Side-chain swaps in a minibinder against thioredoxin

The target is thioredoxin from Streptosporangiales, with the sequence: MATIEVTEKNFNDIADKGIVLLDFWAEWCPPCKKFGPIFEQASDKHDDVTFGKIDTDAEQGLAQGFDITSIPTLMAIRDGIVVFAQAGAIPAPALEDLIRQVRALDMDAIRAELAEEMKQQQG

The starting design is a 72-residue minibinder: SSWKLWFLEQAMFKVLRARGEERRRLERRFKRMARRYLREAEDEEERRAIRELAQRIARLLGIEFDENGPDD

All structures and binding effects described here are computed predictions, not experimental measurements.

The first mutant carries p.Gln10Asn in the binder's first helix, and its predicted effect on binding is favorable. Gln10 hydrogen-bonds to the backbone of target Gly80, whereas Asn10 only grazes target Val82. The contacts do not explain the gain, although a shorter amide may be easier to accommodate. This mutant becomes the reference, the best design so far, on which further swaps are made and judged.

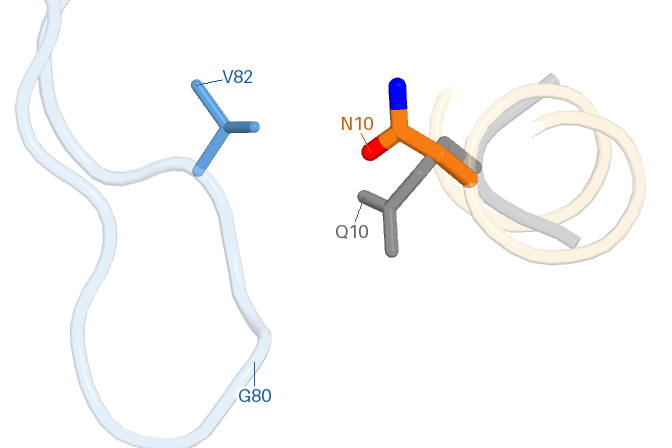
The p.Gln10Asn swap near target Gly80 and Val82, with the old side chain gray, the new one orange and target residues blue. Only one of the repeated predictions is pictured each time, with dashes for its possible hydrogen bonds; a bond that most other predictions lack is treated as absent in the text.

For p.Trp6Leu with p.Asn10Phe, both in the first helix, the computed result is much weaker binding. In the reference, Trp6 lies against target Phe11, Ala15, Phe66 and Ile77 and hydrogen-bonds to target Asp16. The mutant cannot be placed reliably on the target. Leucine may underfill this hydrophobic patch, or phenylalanine may crowd position 10. Neither swap is kept.

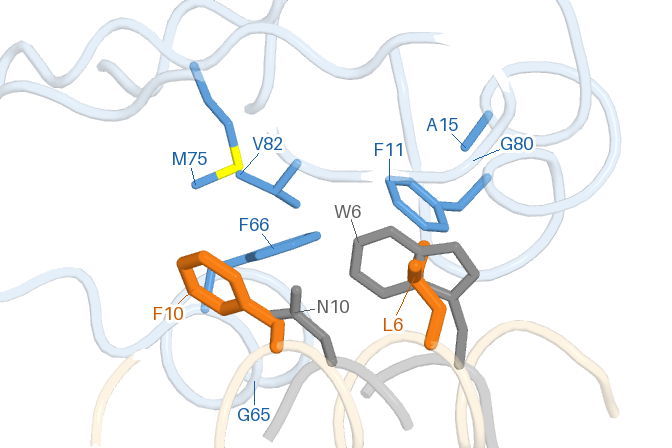
The p.Trp6Leu and p.Asn10Phe swaps with target Phe11, Ala15, Phe66 and Val82.

The variant combining p.Phe13Tyr and p.Arg17Met, farther along the first helix, shows better predicted binding. Both positions keep their contact with target Leu114, and Met17 also reaches target Glu113. Flexible, nonpolar methionine may suit the neighboring leucine better than a charged arginine does, but the tyrosine could also contribute. Both swaps enter the reference.

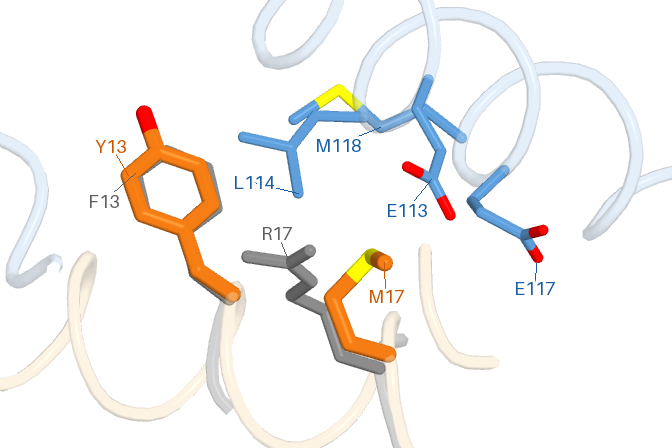
The p.Phe13Tyr and p.Arg17Met swaps beside target Glu113, Leu114, Glu117 and Met118.

Introducing p.Leu16Arg in the first helix and p.Leu60Thr in the third strongly disfavors modelled binding. Both leucines rest against target Met118 and Gln121, and Leu16 also meets target Glu117. No dependable bound arrangement emerges without them, which suggests that this target helix prefers nonpolar partners around its methionine. The reference stands.

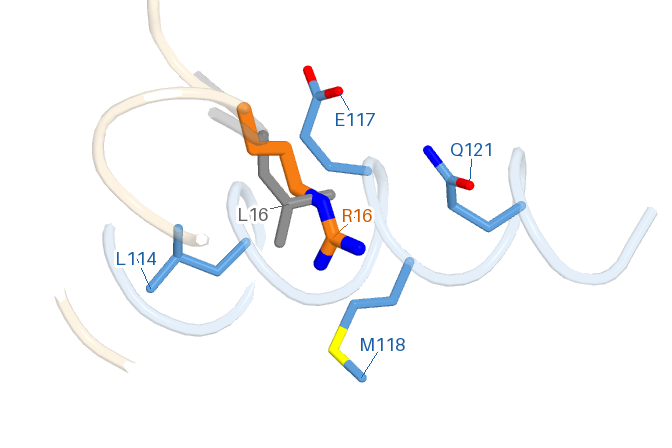
The p.Leu16Arg swap facing target Leu114, Glu117, Met118 and Gln121.

The predicted outcome of p.Trp6Ile with p.Phe7Leu is a large loss of target engagement. In the reference, Phe7 covers target Phe11, Leu62, Gly65 and Phe66, sharing both phenylalanines with its first-helix neighbor Trp6. The mutant's placement is uncertain, perhaps because two smaller aliphatic side chains cannot replace this broad aromatic surface. Both swaps are dropped.

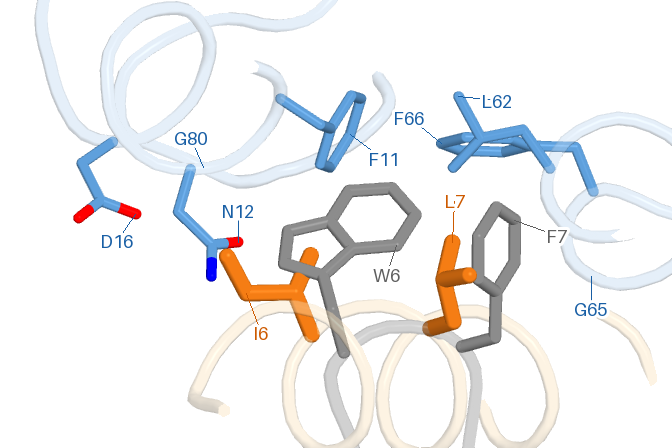
The p.Trp6Ile and p.Phe7Leu swaps among target Phe11, Asp16, Leu62 and Phe66.

The prediction for p.Phe7Tyr with p.Asn10Trp is strongly unfavorable to binding. One swap adds a hydroxyl to the ring lying on target Leu62 and Phe66, and the other puts a large indole where asparagine skims target Val82. No reliable complex results. Crowding at binder position 10 would fit the earlier Phe10 mutant too, although neither case isolates it. The reference is unchanged.

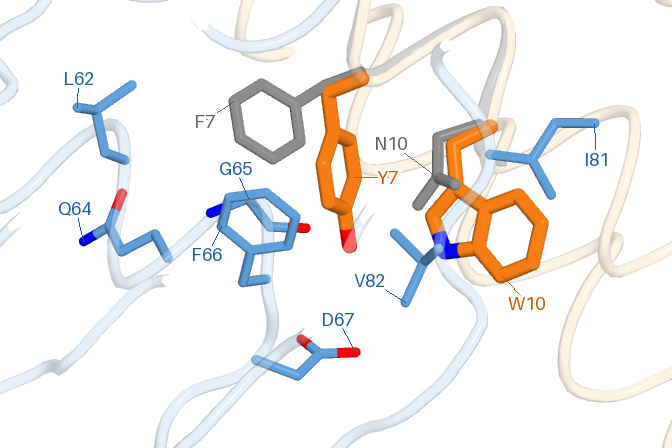
The p.Phe7Tyr and p.Asn10Trp variant laid onto the earlier design's pose, near target Leu62, Phe66 and Val82.

Computed binding for p.Phe7Leu with p.Arg23Leu is essentially unaltered. Leu7 retains contact with target Gly65 and Phe66 but not Phe11 or Leu62, and position 23, in the binder's second helix, gives up its hydrogen bond to target Gln121. New contacts may compensate: binder Trp6 meets target Asn12 and Gly80, and binder Arg25 forms a salt bridge with target Asp67. Tolerance of Leu7 here points toward Ile6 as the likelier problem in the earlier pair. Neither swap is adopted.

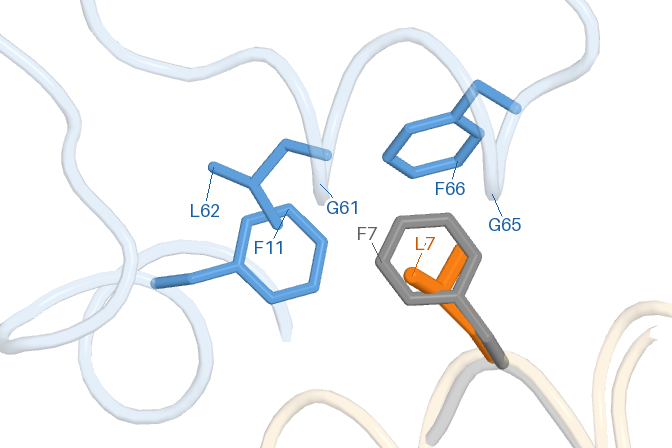
The p.Phe7Leu swap with target Phe11, Leu62, Gly65 and Phe66.

The p.Leu61Lys variant shows far poorer predicted binding. Leu61, in the binder's third helix, only brushes target Gln121, yet the mutant has no trustworthy position on the target. So light a contact does not account for the loss; the leucine may instead support the binder's own fold. It stays in the reference.

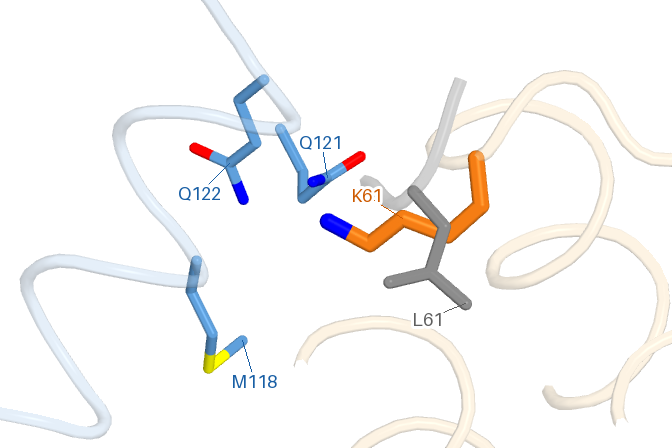
The p.Leu61Lys swap near target Met118, Gln121 and Gln122.

Together, p.Ser2Tyr in the binder's N-terminal loop and p.Met17His strongly disfavor predicted binding. In the reference, Ser2 makes a backbone hydrogen bond to target Asn12, and Met17 sits against target Glu113 and Leu114. The mutant's contacts cannot be assigned with confidence. Either the bulk of tyrosine or the polar, less flexible histidine could be responsible, and both are discarded.

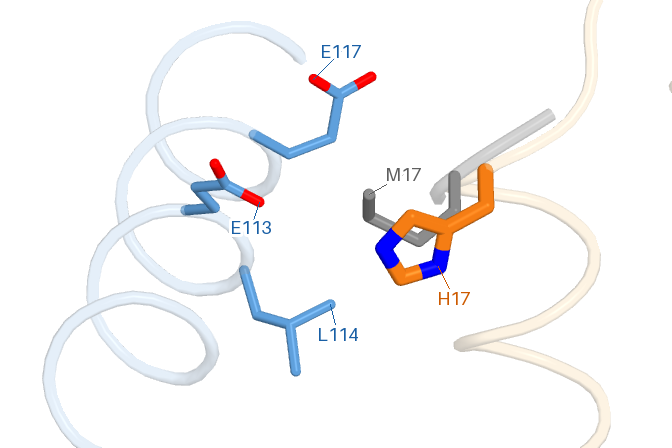
The p.Met17His swap beside target Glu113, Leu114 and Glu117.

The modelled outcome of p.Ser1Glu with p.Asp43Asn, both in binder loops, is improved engagement of the target. Ser1 has no lasting contact, whereas Glu1 makes a backbone hydrogen bond to target Asn12. Position 43 has no steady target partner before or after. A better-anchored N-terminus is a plausible reason, but the two effects cannot be separated. Both swaps join the reference.

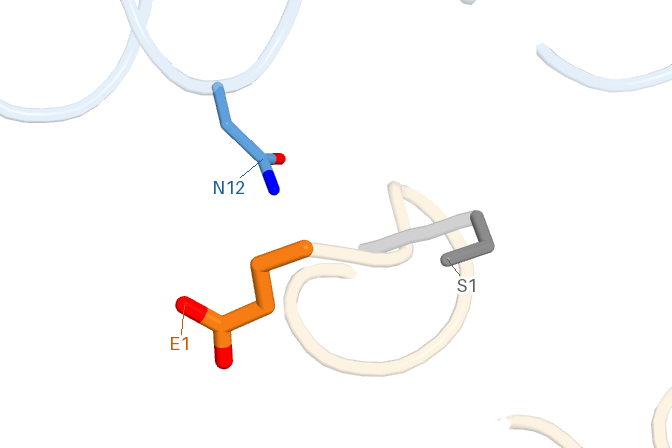
The p.Ser1Glu swap near target Asn12, with the old binder laid onto the new pose.

For p.Trp6Phe alone, the predicted effect on binding is unfavorable. Phe6 still lies against target Phe11, Ala15, Phe66 and Ile77 and adds Gly80 and Val82, but it lacks the indole NH that can donate a hydrogen bond to target Asp16. Binder Asn10 gains hydrogen bonds to the target backbone at Gly80 and Val82, and binder Tyr13 reaches target Ile81. These additions apparently fail to make up for the lost bond or the smaller ring in this setting, and Trp6 is retained.

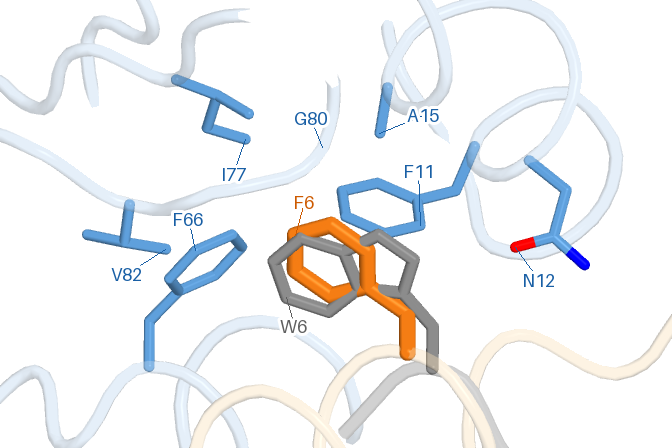
The p.Trp6Phe swap among target Phe11, Ala15, Phe66, Ile77, Gly80 and Val82.

When p.Trp6Phe is paired with p.Phe7Val, computed binding is about the same as for the reference. Phe6 again occupies the hydrophobic patch without bonding to target Asp16, while Val7 reaches only target Gly65 and Phe66. Binder Asn10 bonds to the target backbone at Gly80 and Val82, but Glu1 releases target Asn12, and binder Tyr13 and Leu60 leave target Met118. The two smaller side chains may let the helix settle differently. The pair is not carried forward.

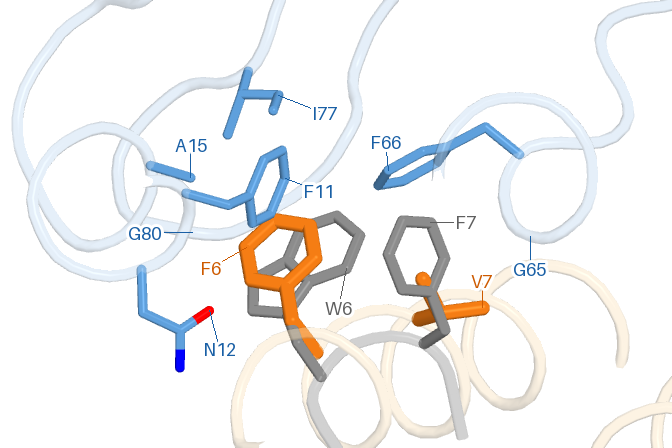
The p.Trp6Phe and p.Phe7Val swaps with target Phe11, Gly65, Phe66 and Ile77.

The variant with only p.Phe7Val shows poorer predicted binding. Val7 touches just target Phe66, leaving Phe11, Leu62 and Gly65, and binder Arg29 loses its hydrogen bond to the backbone of target Gly65. Binder Trp3 picks up target Gly65, and Trp6 adds target Gly80 and Val82, apparently without compensating. Thus p.Phe7Val and p.Trp6Phe are each unfavorable alone yet about neutral together, which suggests that the two positions fit the target as a unit. The reference keeps Phe7.

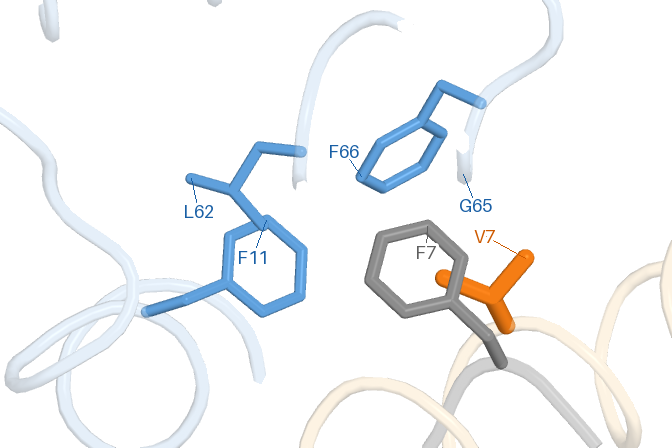
The p.Phe7Val swap facing target Phe11, Leu62, Gly65 and Phe66.

Placing p.Trp3His in the first helix and p.Arg19His in the following loop strongly disfavors modelled binding. Trp3 hydrogen-bonds to target Glu8 and spans that residue, Gly61 and Leu62, whereas His3 merely rests on Glu8. Arg19 forms a salt bridge with target Glu117, which the shorter, mostly neutral histidine does not maintain. Either loss may matter, and neither swap is kept.

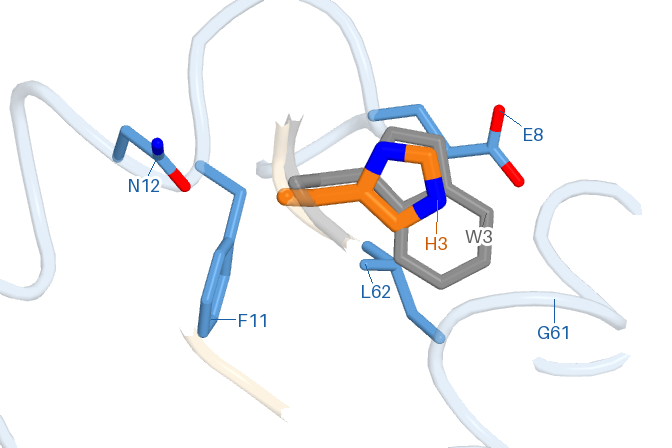
The p.Trp3His swap near target Glu8, Gly61 and Leu62.

The expected outcome of p.Trp6Phe with p.Leu60Lys is a large loss of engagement. The swaps remove the hydrogen-bond donor for target Asp16 and put a charge where Leu60 meets target Met118 and Gln121, leaving no credible bound model. The loss exceeds that of p.Trp6Phe alone, implicating the lysine and, as with the earlier Thr60 mutant, suggesting a nonpolar preference at that position. The reference holds.

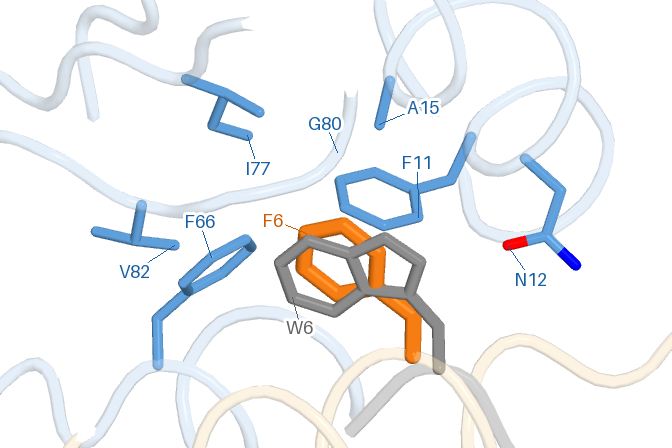
The p.Trp6Phe swap with target Phe11, Ala15, Phe66 and Ile77.

The prediction for p.Trp6Phe with p.Met33Leu is also strongly unfavorable to binding. Position 33, in the binder's second helix, only grazes target Gly65 with either residue. Phe6 gains target Gly80 and Val82, to whose backbone binder Asn10 again bonds, but loses target Phe66 as well as Asp16. Hydrogen bonds from binder Glu1, Trp3 and Arg29 to target Asn12, Glu8 and Gly65, respectively, also disappear. Branched leucine may disturb the packing of the binder's helices, at least alongside Phe6. Both swaps are set aside.

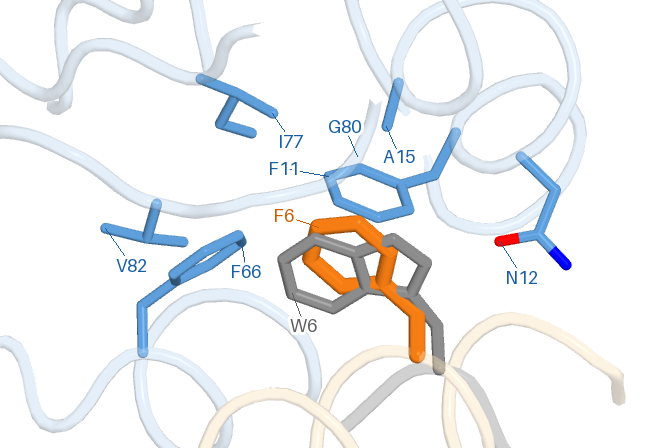
The p.Trp6Phe swap beside target Phe11, Phe66, Gly80 and Val82.

For p.Trp6Tyr with p.Phe7His, the computed result is much weaker binding. Both new residues are aromatic, but the mutant cannot be positioned with any certainty. Their polar groups may be poorly suited to the surface around target Phe11 and Phe66 that Trp6 and Phe7 cover. The reference is unchanged.

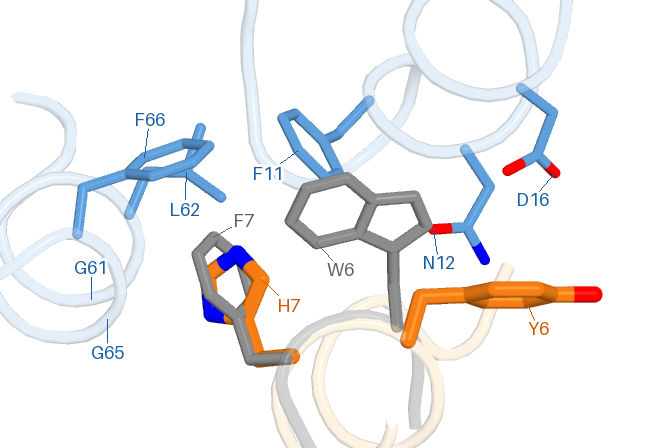
The p.Trp6Tyr and p.Phe7His variant laid onto the earlier design's pose, near target Phe11, Asp16, Leu62 and Phe66.

The best design overall carries p.Ser1Glu, p.Gln10Asn, p.Phe13Tyr, p.Arg17Met and p.Asp43Asn. Its interface is modelled with confidence, and its predicted binding is far better than that of the starting design. Its sequence is: ESWKLWFLENAMYKVLMARGEERRRLERRFKRMARRYLREAENEEERRAIRELAQRIARLLGIEFDENGPDD

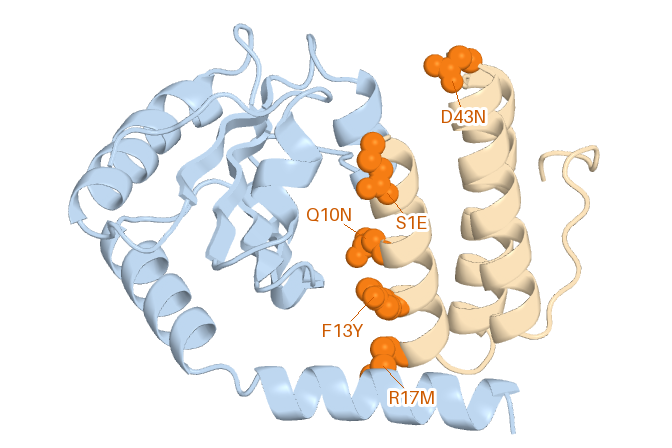
The final complex, with the target pale blue, the binder pale orange and side chains that differ from the start as orange spheres.

Against this thioredoxin, the predictions favor a binder that covers two nonpolar areas. At one, binder Trp3, Trp6 and Phe7 spread over the surface around target Phe11, Leu62 and Phe66, with the tryptophans also hydrogen-bonding to target Glu8 and Asp16. At the other, binder Met12, Tyr13, Leu16, Met17 and Leu60 lie along the target helix bearing Leu114 and Met118. A small amide is favored at binder position 10. Polar contacts complete the interface: the binder's N-terminus bonds to target Asn12, and its Arg19, Arg23, Arg29 and Arg36 pair with target Glu117, Gln121, Asp67 and Gln64, respectively, although Arg23 appears replaceable.

The predictions argue against lysine at binder position 61 and against shrinking the aromatic residues at 6 and 7, which is neutral at best. With less certainty, because the swaps come in pairs, they also disfavor large aromatics at binder positions 2 and 10, polar or charged residues at 16 and 60, histidine at 3, 17 and 19, and leucine at 33.